The starting design is a 65-residue minibinder that lies against a sensor histidine kinase from Actinomyces, possibly a single domain of that protein. It pairs one strand with the edge of the target's sheet and rests a helix beside a target helix.

The target sequence: MSDDVAAAGFDVVFRRVGQDAPSRLQATTLSRAAREMGANIVRHADRARPVTLTLTLGPDVIRLVSTNGIAEDAPRLPRSGTGIVGMRERLAAIEGTLTTLAEDGAWMVAATIPLDPPRPTPLERIP

The starting binder: SFEEIVEIYREILEEFDGYSSVRVEMEDGQLVLTLVLDASPDESDRRLLEKAIEFFDSLLERLSR

Predicted starting complex, target first:
């Protein structure tokens, strides 16, 4: 009885259905990206800046970010052996994105994989 | 789930105990693991990087479904 009053036009769906669990393919793709980012760190690091590698586990996204300093001779295109093009293609295939940025003497690569957003179940949406 | 994230946080603290180059934070339902290395990583930094990558791989596989 009183529980039906709370369903007046609002979704009571909890955002817990599958949103914090990557698929096996998403996990494999991020693991390959992490290994390629690690190789890039060793290959391209500049003495001017510390190197960082950051993994973020959020409720609707998993993000892996690397930063390092860049030398003046760094090309605008992905470097040989970095696999930036391959990483971008693999992430795009699973609805992820690869973002790169060169700014203030720093090179950043960010891989982002969306997790399923929470959505109402059909039974819980019926007021 | 919050409980899973707290458990992972504890595992990271155990796995990377003694490494000042590793930081773990929990904020607003997010778990953030950051590895900070020298600008020119030496052999021990490279081993730590490999350890962190292998930990990421294992963690992602365990979380996947």

Binder residues L31, L33, L35 and L37, in the second strand, form backbone hydrogen bonds with target L57, L55, L53 and V51. A loop then leads into the binder's second helix, where L49, I53, F56, L60 and L63 make a hydrophobic face. Every structure and binding outcome here is computed, with nothing measured in a lab.

Each trial alters the parent sequence, meaning the current leading design. Residues belong to the binder unless marked as the target's.

What do S44E and S64A do at opposite ends of the second helix? S44 has no lasting partner, while S64 rests on target P22. The variant is predicted to bind worse. E44 stays free and A64 meets target R24 instead, so losing the serine's fit may matter, despite a new backbone bond from S40 to target R47.

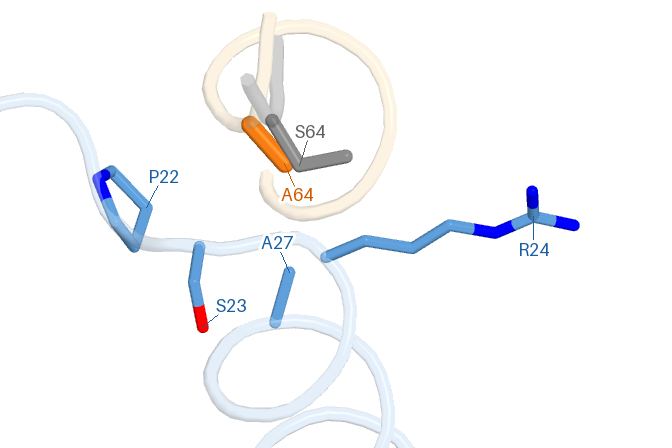
S64A near target P22 and R24, with the old side chain gray, the new one orange and target residues blue. The close-ups each come from a single predicted structure, whose polar contacts are dashed; the text follows the consensus of the predictions, so the two can differ.

How about two leucines, A39L and S64L? Loop residue A39 lies against target R47 and R49, and S64 against target P22. The modelled interaction gets weaker. L39 touches target R47 and V51, L64 reaches target S23, R24 and A27, and R65 loses its backbone bond to target P22. The binder shifts, perhaps to accommodate the bulk.

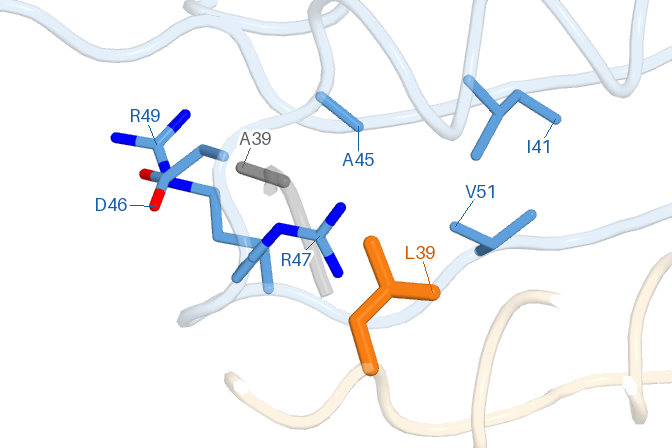
A39L near target R47, R49 and V51, with the old binder overlaid on the new pose.

What happens with L35F and A39V? L35 pairs with target L53, and A39 touches target R47 and R49. This is a predicted loss. The strand bond survives, but V39 only grazes the arginines, suggesting that a branched side chain fits this loop poorly.

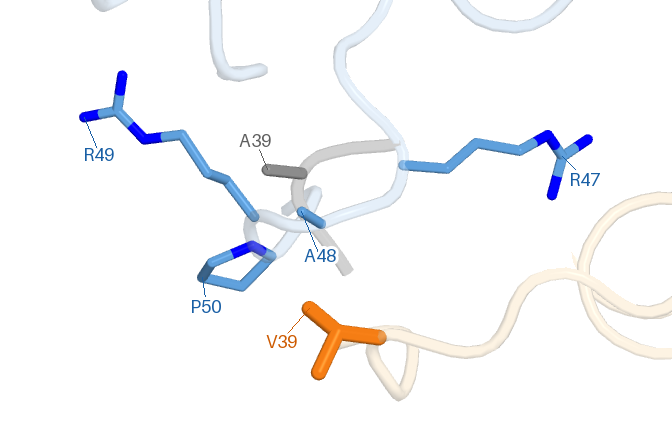
A39V near target R47 and R49, with the old binder overlaid on the new pose.

What if A39Y, beside those same arginines, accompanies E61P, at a position with no regular contact? Predicted binding is far worse, and the binder cannot be placed reliably. Proline probably disrupts the helix, and tyrosine may crowd the loop.

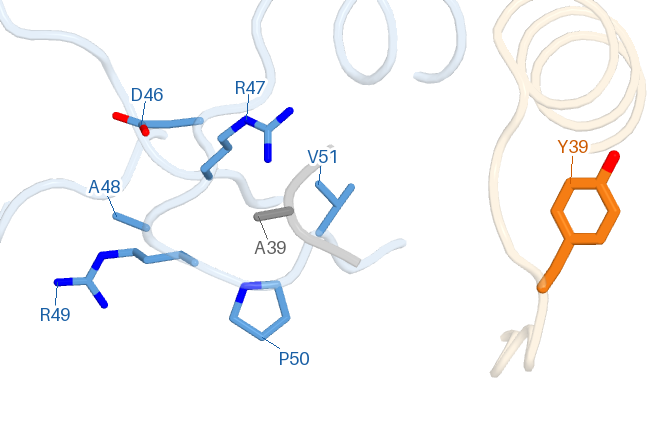
A39Y near target R47 and R49, with the variant overlaid on the earlier pose.

How do I53E and S64T fare? I53 sits against target A34 and R35, and S64 against target P22. The pair is computed to be strongly unfavorable, leaving no dependable arrangement. Partly burying a glutamate may cost more than the nearby arginine can repay.

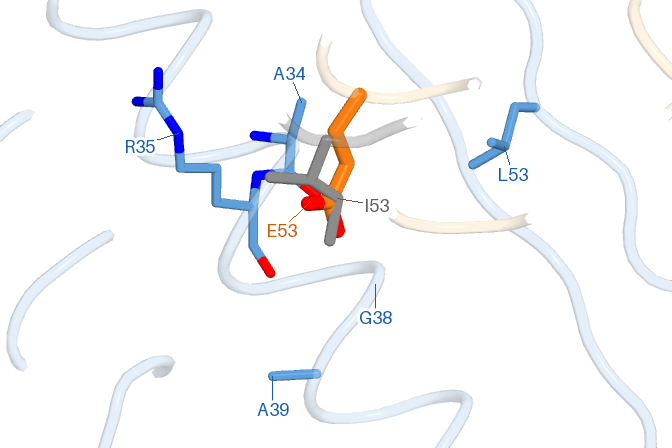
I53E beside target A34, R35 and G38.

What comes of E50P with S64N? E50 has no consistent partner, whereas S64 has target P22. The predicted loss is large, and the binder's position becomes uncertain. A mid-helix proline, unable to donate a backbone hydrogen bond, is the likelier cause.

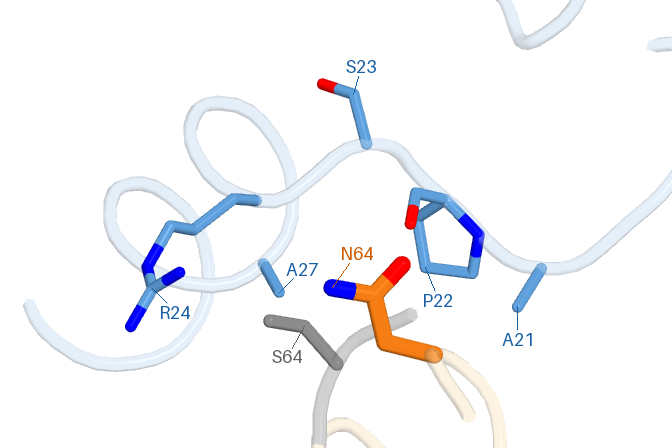
S64N beside target P22, S23 and R24.

What about D38L and L63R? D38 brushes target P50 and V51, while L63 nestles against target P22 and L57. This variant is predicted to bind much more weakly, with no trustworthy placement. The arginine plausibly brings charge into a nonpolar patch.

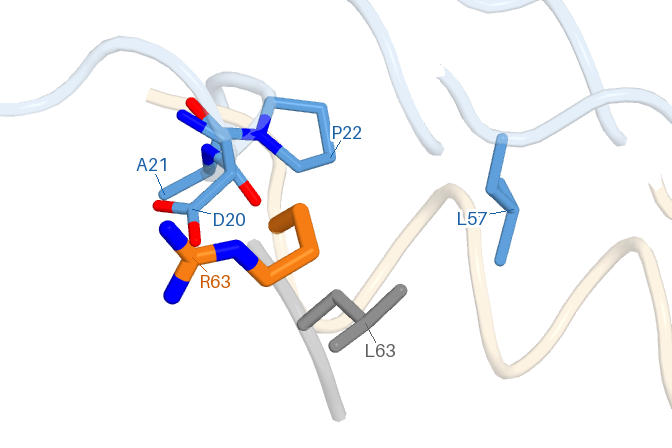
L63R near target P22 and L57, with the variant overlaid on the earlier pose.

How does I53Y behave alongside S64T? Again, the original residues touch target A34 and R35, and target P22, respectively. The modelled interaction gets far weaker, and no clear complex emerges. Tyrosine may be too large to fit between the helices, though both I53 trials so far also share S64T.

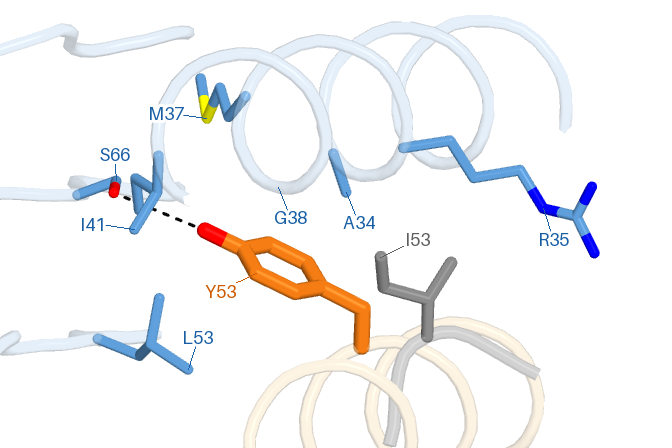
I53Y beside target A34, R35 and G38.

Where do L35M and S64Y lead? L35 bonds to target L53, and S64 meets target P22. They bring a large predicted loss. M35 keeps the backbone bond, and Y64 touches target S23 and hydrogen-bonds to target R24. As with S64L, however, the binder shifts, parting L60 from target A27 and breaking R65's bond to target P22, which again hints at crowding.

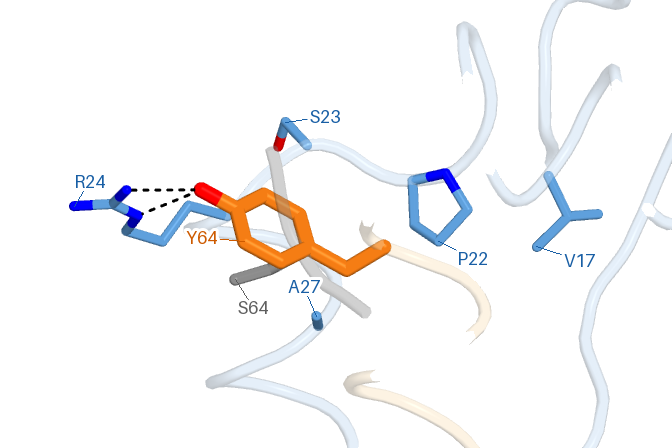
S64Y beside target P22, S23 and R24.

What follows from Q30E and A39G? Q30 lies over target T56 and G58, and A39 against target R47 and R49. The design is predicted to bind better and becomes the parent sequence. E30 keeps the same neighbors, while G39 forms backbone hydrogen bonds with target D46 and R47. Glycine's small size and flexibility probably let the loop approach more closely, although E30 may contribute.

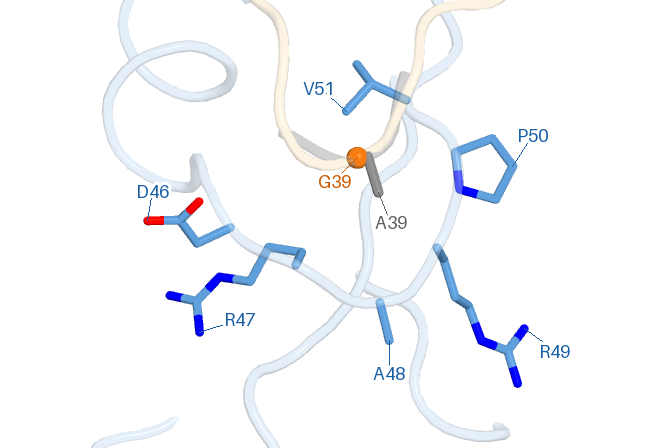
A39G beside target D46, R47 and R49.

What is the effect of S40D with L60F? S40 now hydrogen-bonds to target D46, and L60 contacts target A27, L30 and I62. The result is a predicted gain, and both changes join the parent sequence. D40 merely skims target R47, but F60 spans target A27, L30, S31 and L55. Its ring seems to fill the space between the target's helix and sheet.

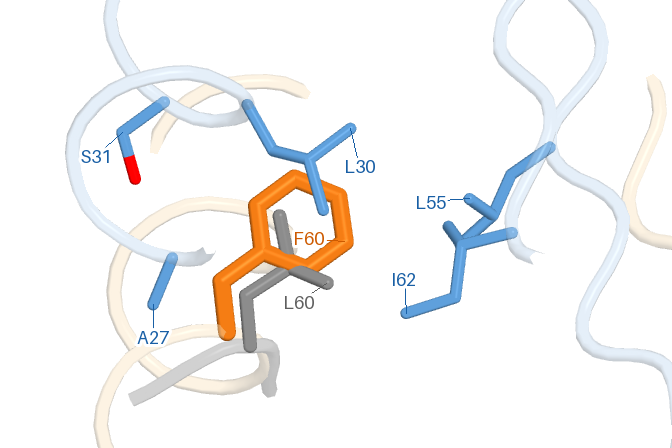
L60F among target A27, L30, S31, L55 and I62.

What if T34A is paired with F60L? T34 lightly touches target L53 and T54, and F60 occupies the site just described. The modelled interaction weakens. A34 settles against target T54, while L60 keeps target A27 and L30 but misses target S31 and L55. That supports a role for the ring without isolating it.

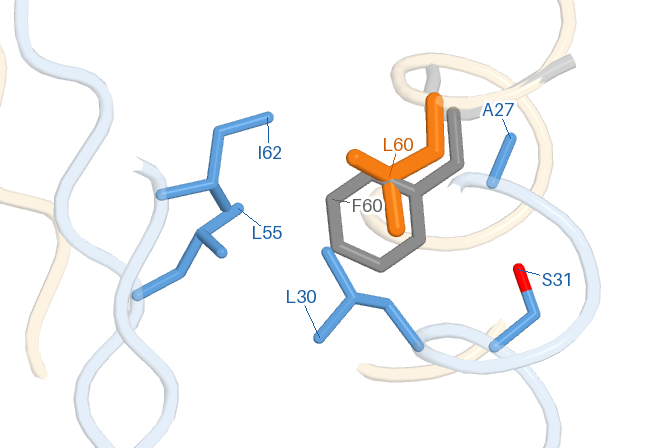
F60L among target A27, L30, S31 and L55.

How do I5L and L33M compare with the parent sequence? I5, in the first helix, has no stable contact, and L33 pairs with target L55. Predicted binding is about the same, so neither is kept. L5 reaches target L57, and M33 preserves the backbone bond, which presumably accepts either side chain.

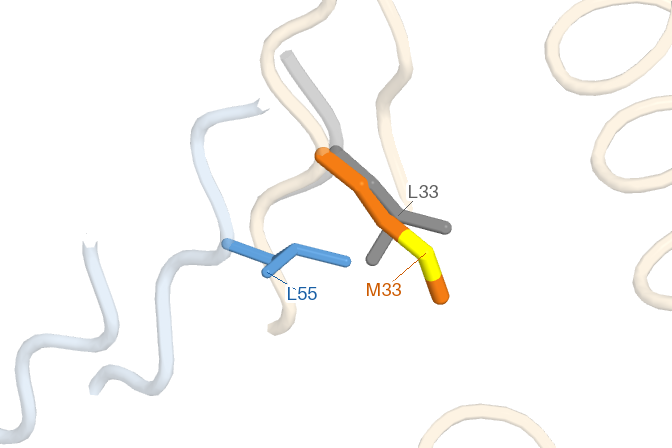
L33M beside target L55.

What do L31A and L35D do in the strand? L31 both bonds to and leans on target L57, while L35 pairs with target L53. The changes are computed to be highly unfavorable, and the binding geometry is unresolved. Removing both leucines may destabilize the strand, especially since aspartate is charged and a poor sheet former.

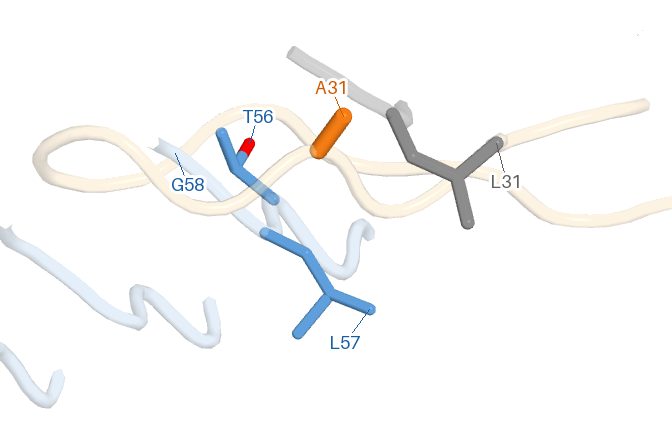
L31A near target T56, L57 and G58, with the variant overlaid on the earlier pose.

And D40E with E61T? D40 has a glancing contact with target R47, as E61 does with target A27. The modelled interaction is essentially unchanged, and the parent sequence stays. E40 grazes target A45 and T61 grazes target A27, so both positions appear peripheral.

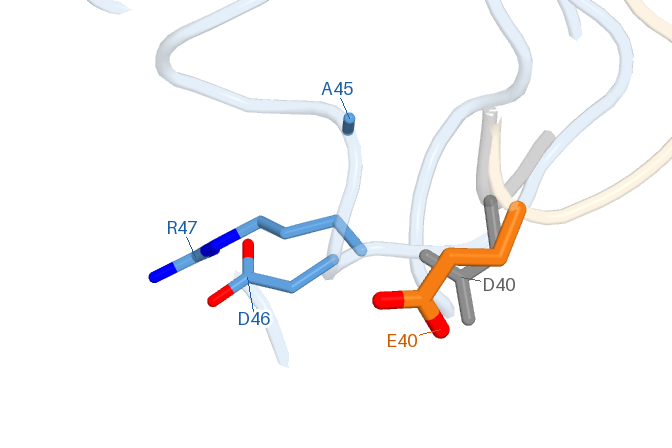
D40E beside target A45, D46 and R47.

How does the helix respond to L49F and L59Q? L49 fits against target G38 and I41, and L59 brushes target L55 and L57. The variant is predicted to bind far worse, with no reliable docking position. The ring may overfill the close approach to the target's glycine, or glutamine may weaken the binder's hydrophobic core.

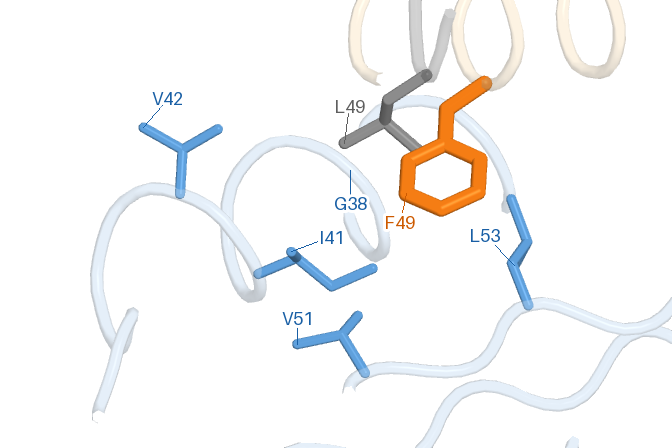
L49F near target G38 and I41, with the variant overlaid on the earlier pose.

What results from I53M and R65L? I53 contacts target A34 and R35, while R65 touches target A21 and bonds to the backbone of target P22. Binding is predicted to be weaker. M53 keeps its neighbors, L65 keeps the bond and meets target Q19, and E50 gains a salt bridge to target R35. Yet F56 loses target L53 and L64, so methionine may disturb nearby packing.

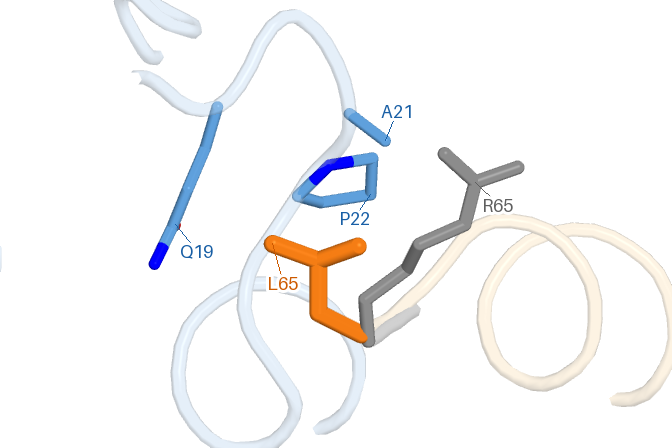
R65L beside target Q19, A21 and P22.

What happens when L33M, D57E and R65Q come together? L33 pairs with target L55, D57 hydrogen-bonds to target S31 and forms a salt bridge with target R35, and R65 holds target A21 and P22. The design is predicted to bind more tightly, and all three enter the parent sequence. M33 retains the strand bond, while Q65 has no persistent contact. E57 lies along target S31 and R35, keeping its salt bridge as E50 adds another to that arginine. Glutamate's longer reach may help, but no change is isolated, and the E50 bridge also appeared in the previous trial's predicted loss.

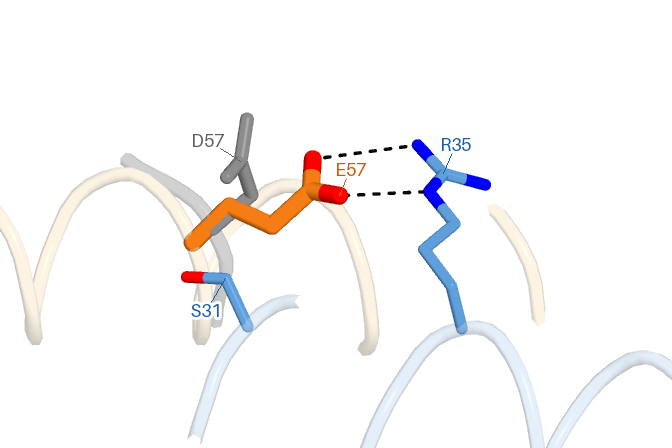
D57E beside target S31 and R35.

How do V32P and D40P play out? V32 lightly contacts target T54, L55 and T56, and D40 skims target A45 and R47. The predicted loss is large. P32 still grazes the target strand and P40 rests on target D46 and R47, but E57 no longer lies along target R35, and L63 leaves target L57. The prolines may distort the strand and loop that position the helix.

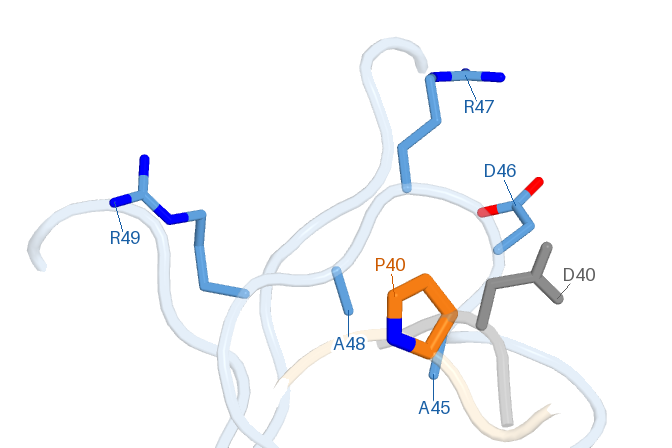
D40P beside target A45, D46 and R47.

The best design overall carries Q30E, L33M, A39G, S40D, D57E, L60F and R65Q. It is predicted to bind far better than the start, with a confidently modelled interface.

Its sequence: SFEEIVEIYREILEEFDGYSSVRVEMEDGELVMTLVLDGDPDESDRRLLEKAIEFFESLFERLSQ

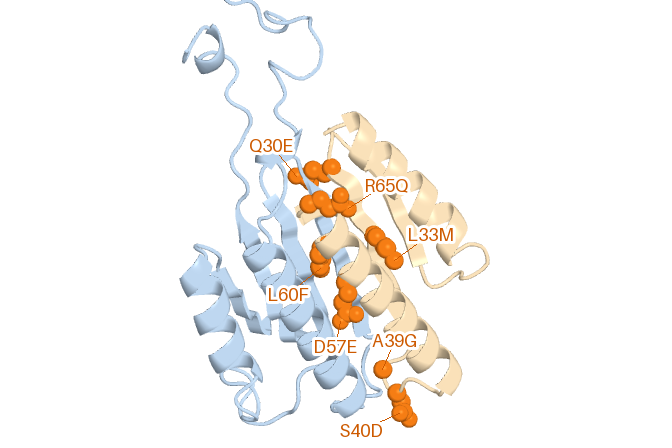
The final complex, with the target pale blue, the binder pale orange and side chains that differ from the start as orange spheres.

For this target, the predictions favor a strand with hydrophobic residues at 31, 33, 35 and 37, its backbone paired with the target's sheet, followed by glycine at 39 to approach target D46. Along the helix, they favor leucine at 49 and 63, isoleucine at 53, phenylalanine at 56 and 60, and glutamates at 50 and 57 facing target R35. Serine remains the safest choice at 64.

Because the changes came in groups, the warnings are inferences. The predictions discourage larger side chains at 39, 49, 53 and 64, charges at 35, 53 and 63, and proline within the pairing strand or the contacting helix.